Engineer: The target is a glycosyltransferase family 2 protein from Acidobacteriota.

Target sequence: MEHSQPRVSVVTPTFLRPAETLDLLGNLAKQTLLPFEVILVDGAPPEEISTEHAVRRVSNDFPFLIHYRRKGGGTAIQRNFGIDLASGDFIALIDDDVRLQENFLQTIIDVFRSGIGENVDYRL

Starting minibinder: VSDDDDYLYIDVLRRRRDADGETVYDTGTVEIDLRTGEVEVSADDDPELLALAEEAARRFRDAIVRLMRANPGGRIRRVRIRIRLRR

Predicted structure:
Amino acid sequence: MEHSQPRVSVVTPTFLRPAETLDLLGNLAKQTLLPFEVILVDGAPPEEISTEHAVRRVSNDFPFLIHYRRKGGGTAIQRNFGIDLASGDFIALIDDDVRLQENFLQTIIDVFRSGIGENVDYRL
Amino acid sequence: VSDDDDYLYIDVLRRRRDADGETVYDTGTVEIDLRTGEVEVSADDDPELLALAEEAARRFRDAIVRLMRANPGGRIRRVRIRIRLRR
């Protein structure tokens, strides 16, 4: 039996905000428990390439997988689209203007594992 | 005044199969107001799920209050964590 470390998928809607998006990626890279993947759902139309290019230039520099996808129609649609792509044990829905304390994700996971997690199957 | 108050939501999801054999998730939600520490719990009609959500509310509230005190520099407008429970 192997209970691997829980995997966190971050889902982030964004719209015409490459600088905010890159700053969030940098903030997430400082987490003591790193996300497994970050799914960026860009609501901008396809001719708006600035966010895609900014992300592509740096995506291999991060300690987690970065998935960039386009999906218009509003924030709720963007979040649902990202949730459907997420493969982690935990899904963190985080807007592109959020900045987490470095131990935020670890704190969440520790609470869950310390008492509530006895009822959790990470291999759902 | 502001409806942009900092909130953390913890969704705990319990798997079941419906009458057609499809997997569905009943949801319990803990809503934590990060500025006040106030907590609201809700759950689909399932007493065991409500009890799990209430336990989660107690433990997450305490941990998050400690986190915010020790690290006041974060910007958590709205964050939602979804977790699937075995039971």

Analyst: Every structure and outcome here is a computed prediction, with no affinity measured.

Engineer: The first round makes R59Q/I81L in the starting binder, our template. What happens?

Analyst: It ranks far worse. In the template, helix residue R59 lies against target V111 and I116 and hydrogen-bonds to S114, while strand residue I81 meets target A92 and I108. The variant cannot be placed reliably, and either substitution could be responsible.

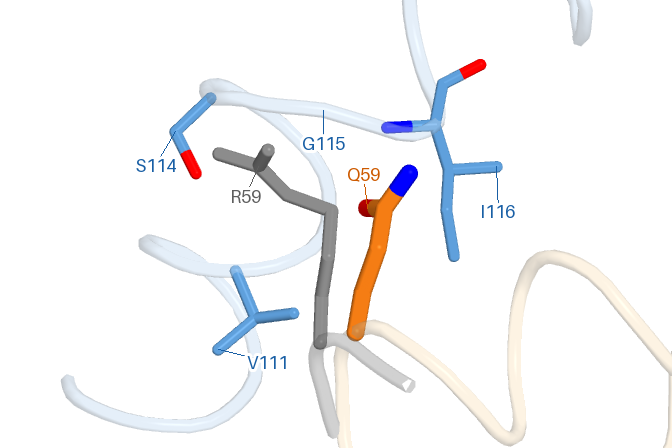
R59Q near target V111, S114 and I116, with the old side chain gray, the new one orange and target residues blue. Throughout, dashed lines are the polar contacts of just the one model drawn; the description keeps to bonds found in a majority of the models.

Engineer: What about R84A/L85D, in the binder's last strand?

Analyst: Predicted affinity decreases sharply, and no dependable complex emerges. R84 rested on target L124, and L85 grazed N119, V120 and L124. Losing a long side chain and putting a charge beside hydrophobic residues are both plausible costs.

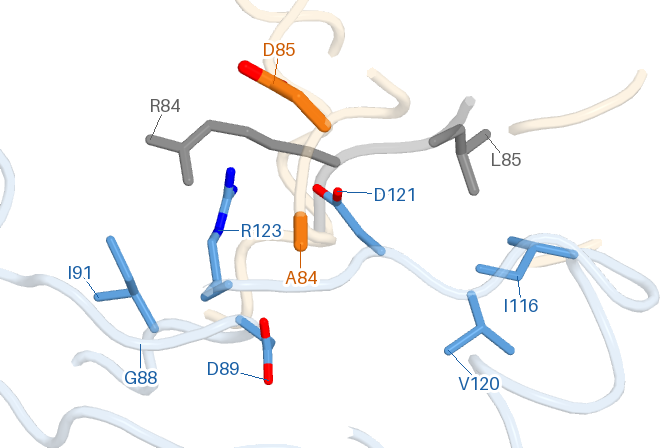
R84A/L85D with target D89, V120, D121 and R123.

Engineer: And I10V/R80D?

Analyst: This ranks far worse, with its placement uncertain. I10, in the binder's first strand, brushed target I108. R80 paired its backbone with target L93 and leaned against it. Aspartate suits strands poorly and may weaken that pairing, though the smaller valine could also contribute.

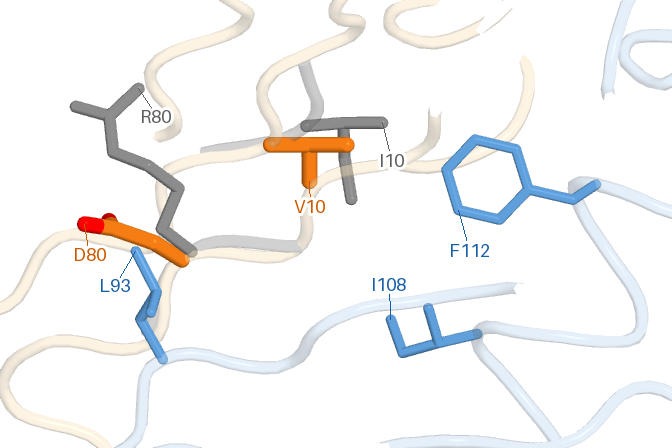
I10V/R80D with target L93, I108 and F112.

Engineer: How does R15Q/R80Q compare?

Analyst: It ranks worse. Position 15, in the first strand, has no lasting target contact either way, and Q80 keeps the pairing with target L93. Elsewhere, binder R86 loses its salt bridge to target D121 while L85 gains V120. The local contacts don't explain the decline.

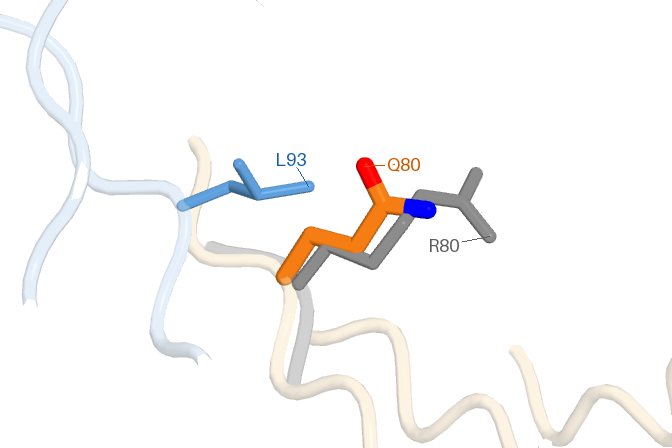
R80Q beside target L93.

Engineer: What does I10K do alone?

Analyst: Predicted affinity decreases steeply, leaving no trustworthy arrangement. Since I10 only skimmed target I108, I infer that it supports the binder's hydrophobic core or lines a nonpolar space where lysine's charge is costly.

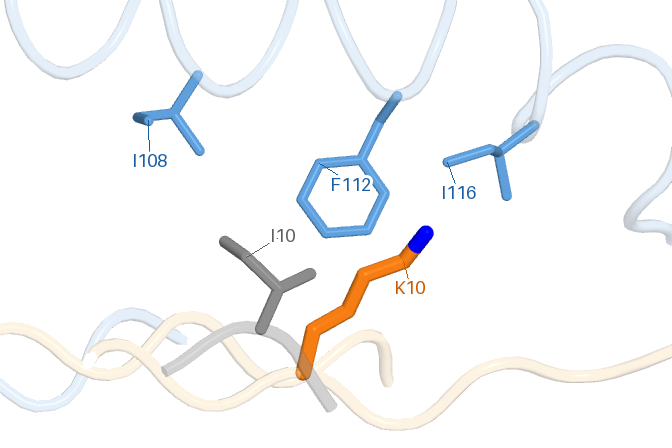
I10K with target I108, F112 and I116.

Engineer: Next is R77N, in the loop before the last strand.

Analyst: That ranks worse. The salt bridge to target D97 becomes a hydrogen bond, and nearby binder R75 loses its bridge to target E20. A few contacts form elsewhere, but the acidic D97 probably prefers a positive partner.

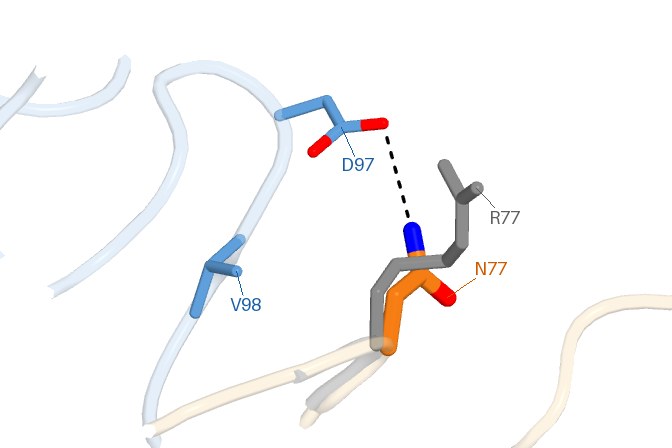
R77N with target D97 and V98.

Engineer: How does L67F/R87S fare?

Analyst: Its rank is essentially unchanged, so the template stays. On the binder helix, F67 keeps leucine's contacts with target N103 and F104 and adds Q101 and T107. Terminal S87 gives up a faint contact with target N119, and the binder's R75 bridge to E20 disappears. The ring seems tolerated, without a net gain for the pair.

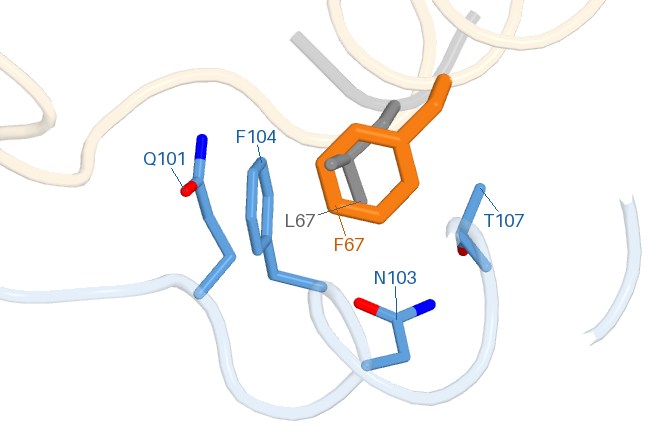
L67F with target Q101, N103, F104 and T107.

Engineer: And L67Q at the same position?

Analyst: It ranks far worse, and the binder has no convincing position on the target. Leucine and phenylalanine can both cover target F104 with a nonpolar surface, which glutamine's amide probably does poorly.

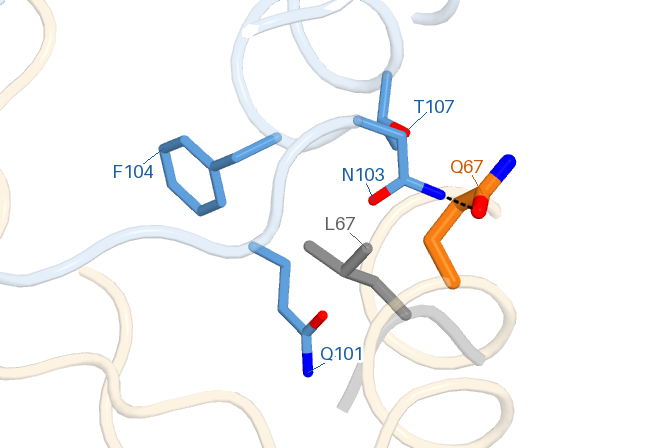
L67Q with target Q101, N103, F104 and T107.

Engineer: What comes of A63P/I64F, also in the helix?

Analyst: Predicted affinity increases, and this becomes the template. Both old residues made only glancing contacts. Now P63 sits against target V111, and F64 spreads across F104, T107 and I108. Fuller coverage of this largely hydrophobic face probably outweighs the lost contacts, including binder R86's bridge to D121. Proline often strains helices, and this round cannot separate the two substitutions.

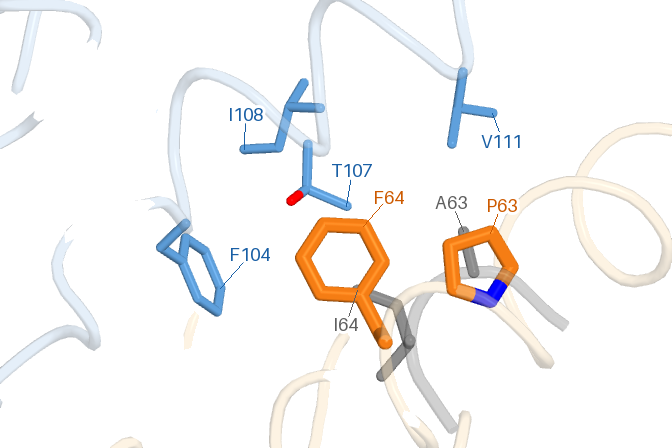
A63P/I64F with target F104, T107, I108 and V111.

Engineer: Then R84P/R86V, near the binder's end?

Analyst: The pair ranks better and is carried forward. R84 had a backbone hydrogen bond and salt bridge to target D121 and touched R123 and L124; P84 keeps only L124. R86 paired with target N119 and touched V120, whereas V86 meets R123. The ends of the chains appear to realign, though the contacts don't clearly explain the gain.

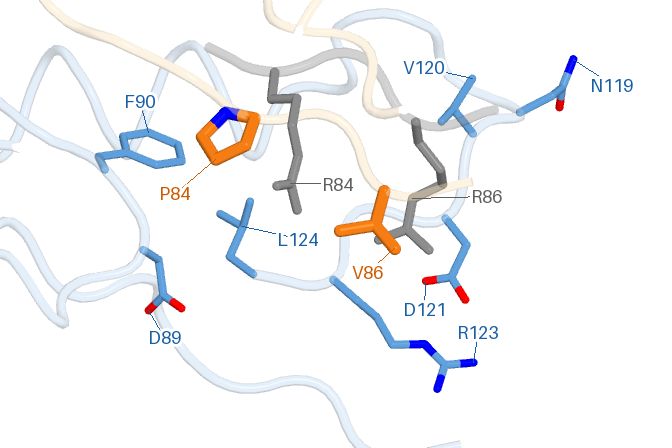
R84P/R86V with target N119, V120, D121, R123 and L124.

Engineer: What happens with F64G/I76P?

Analyst: Predicted affinity decreases greatly, and the binder shifts. G64 has only a backbone hydrogen bond to target N103 in place of the ring's contacts with F104, T107 and I108. Loop residue 76 also leaves target F104, just grazing D95 as proline. Uncovering that hydrophobic patch from both sides is the likely cost.

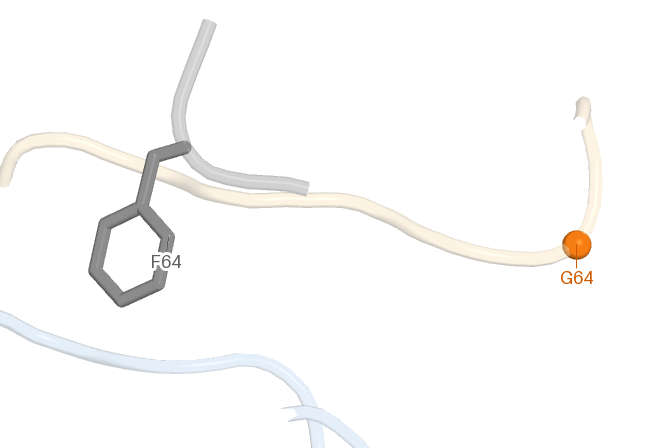
F64G, with the old binder laid onto the new pose and no target residue close enough to draw.

Engineer: And L49M, early in the helix?

Analyst: It ranks better and joins the template. Neither side chain holds a contact with the target. However, binder R14 and L52 now meet target Y122, and E48 hydrogen-bonds to it, while V86 loses its side-chain contact with R123. Any benefit is presumably indirect, perhaps through helping the binder accommodate that tyrosine.

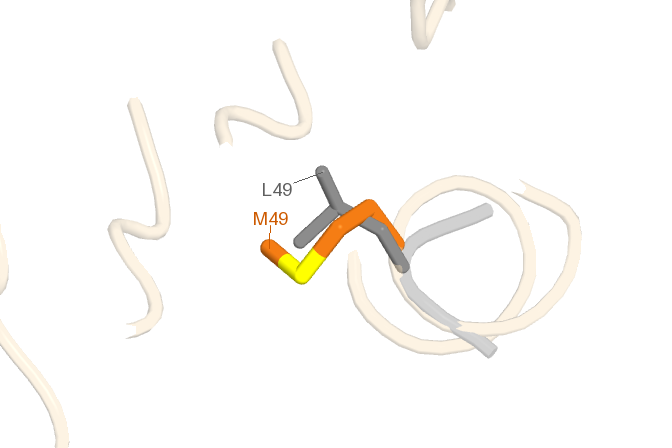
L49M, with no target residue close enough to draw.

Engineer: How about R14E/F60Y?

Analyst: This ranks far worse, with no reliable complex. R14, in the first strand, lay against target Y122, and helix residue F60 against I108, V111 and I116. Reversing the charge might disturb the first site, and burying a hydroxyl might disturb the second.

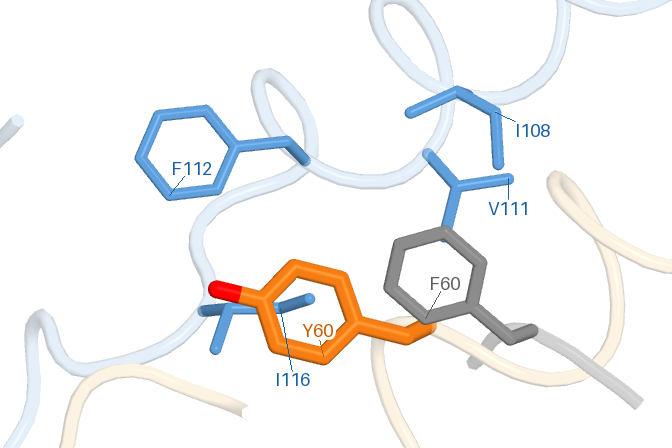
F60Y laid onto the earlier design's pose, with target I108, V111, F112 and I116.

Engineer: What does F60M/R80I give?

Analyst: Predicted affinity decreases. M60 keeps target I108 and V111 but loses I116, which binder A56 picks up. I80 preserves the pairing with target L93, while binder R14, E48 and L52 all lose Y122. Methionine may fill the site less well than phenylalanine, but its effect isn't isolated.

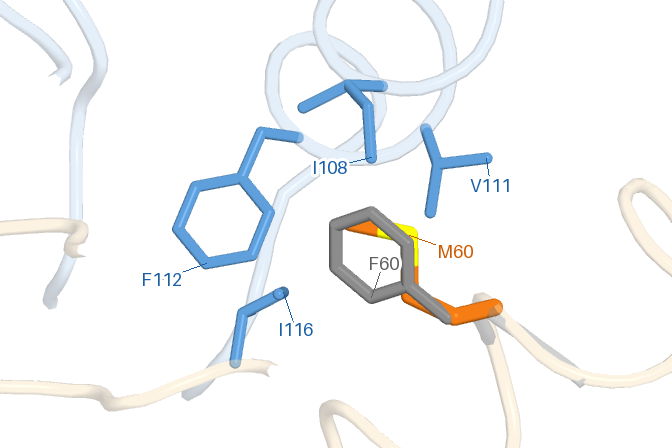
F60M with target I108, V111, F112 and I116.

Engineer: And L8I/R80M?

Analyst: It ranks far worse. In the first strand, L8 reached target F104 and I108, while I8 reaches only F104. M80 still pairs with target L93, but binder E48 and L52 lose Y122. Isoleucine's branching may fit poorly, though the size of the drop is hard to explain from these contacts.

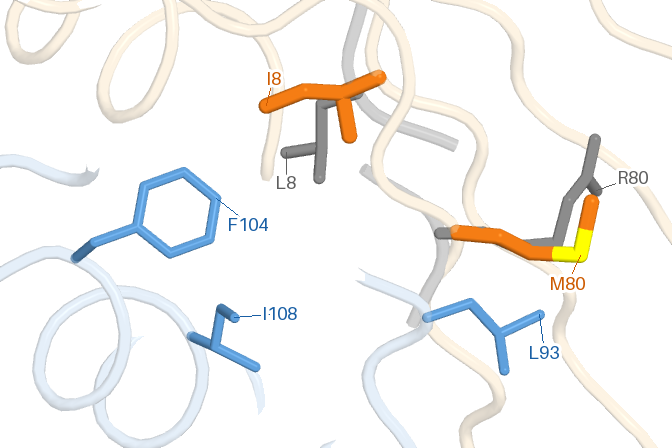
L8I/R80M with target L93, F104 and I108.

Engineer: Where does R59N/R77M land?

Analyst: Predicted affinity decreases markedly. R59 hydrogen-bonded to the side chain and backbone of target S114 and lay along G115 and I116; the shorter asparagine hardly reaches that region. M77 loses the salt bridge to target D97 and only brushes V98. Several contacts with target Y122 also go. Both positions plausibly benefit from arginine's reach and polar tip.

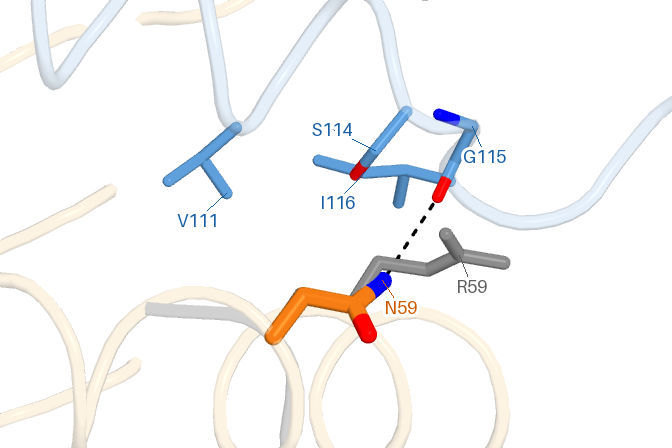
R59N with target V111, S114, G115 and I116.

Engineer: What about M68L/R77Y?

Analyst: The variant ranks far worse. Helix position 68 has only a slight contact with target Q101 either way. Y77 leaves target D97 and V98 for L100, Q101 and F104, and binder R14 and E48 lose Y122. As with asparagine and methionine, the missing salt bridge may matter, although M68L could contribute.

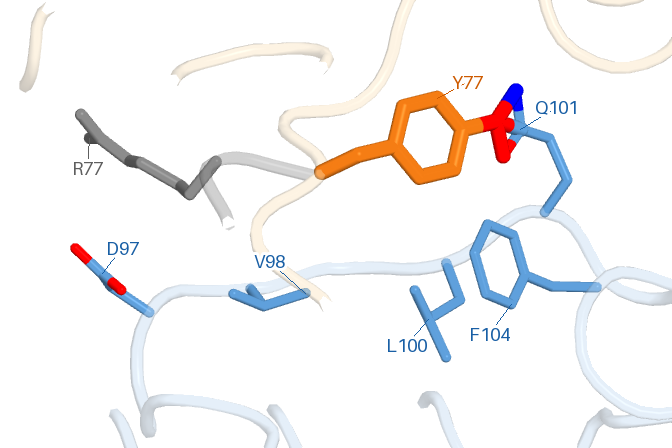
R77Y with target D97, V98, L100, Q101 and F104.

Engineer: How does R82N do, in the last strand?

Analyst: It ranks worse. Backbone pairing with target I91 survives, but the side-chain contacts with target I83 and I91 vanish, as does binder E48's hydrogen bond to Y122. Arginine's long aliphatic stem probably covers those isoleucines in a way asparagine cannot.

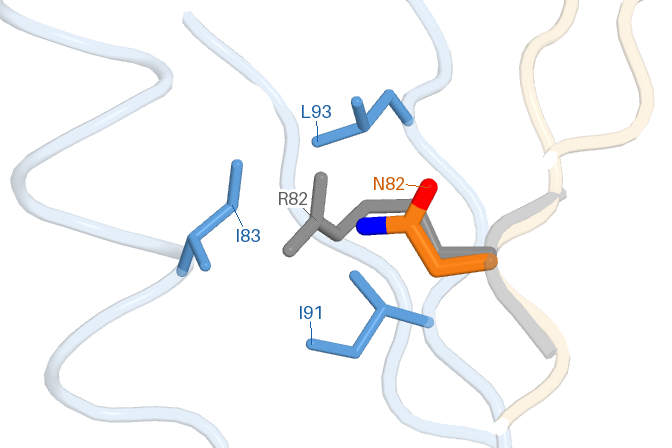
R82N with target I83, I91 and L93.

Engineer: And F64I, restoring the original residue?

Analyst: Predicted affinity decreases substantially. Isoleucine loses target F104 and only skims T107 and I108. Binder R59's hydrogen bond to S114 and some contacts with target Y122 also disappear. This single substitution shows that the template depends on F64, probably because its ring spans the hydrophobic patch.

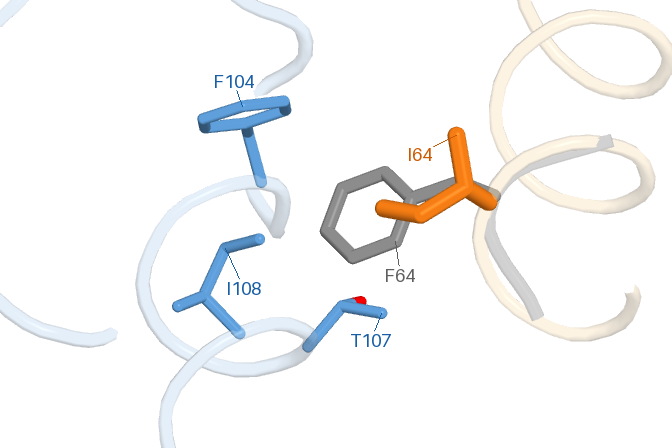
F64I with target F104, T107 and I108.

Engineer: Which design is best overall?

Analyst: The template carrying L49M/A63P/I64F/R84P/R86V. It ranks far better than the start, with a confidently predicted interface.

Final sequence: VSDDDDYLYIDVLRRRRDADGETVYDTGTVEIDLRTGEVEVSADDDPEMLALAEEAARRFRDPFVRLMRANPGGRIRRVRIRIPLVR

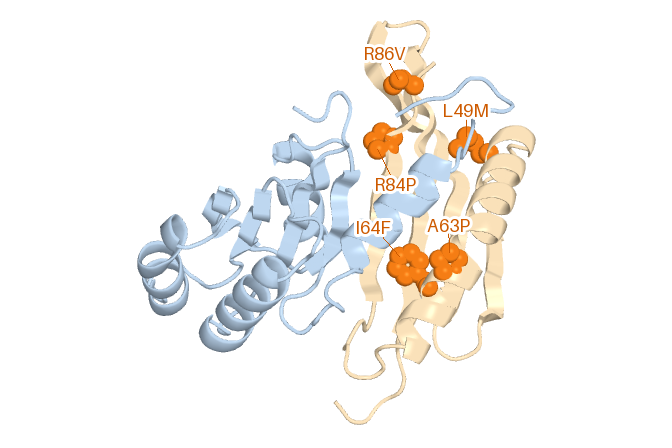
The final complex, with the target pale blue, the binder pale orange and side chains that differ from the start as orange spheres.

Engineer: What does this target want from a binder?

Analyst: The predictions favor hydrophobic coverage of the target helix bearing F104, T107, I108 and V111. The clearest evidence is for phenylalanine at binder position 64 and a large nonpolar residue at 67, leucine or apparently phenylalanine. Binder L8, F60, P63 and I76 share that face, although they were only changed in pairs.

Alongside it, binder positions 80 and 82 pair their backbones with target L93 and I91, while V79, I81 and I83 supply nonpolar contacts. A long side chain is favored at 82. Every variant replacing R80 ranks worse, though each has a second substitution.

At the edges, the predictions favor arginine at binder 77 for target D97 and, less certainly, at 59 for S114. Binder R14, E48 and L52 gather around target Y122, apparently helped by M49, and P84 with V86 is favored as a pair.

They disfavor a charge at binder 10, a polar amide at 67, smaller residues at 64, a short side chain at 82 and a neutral residue at 77.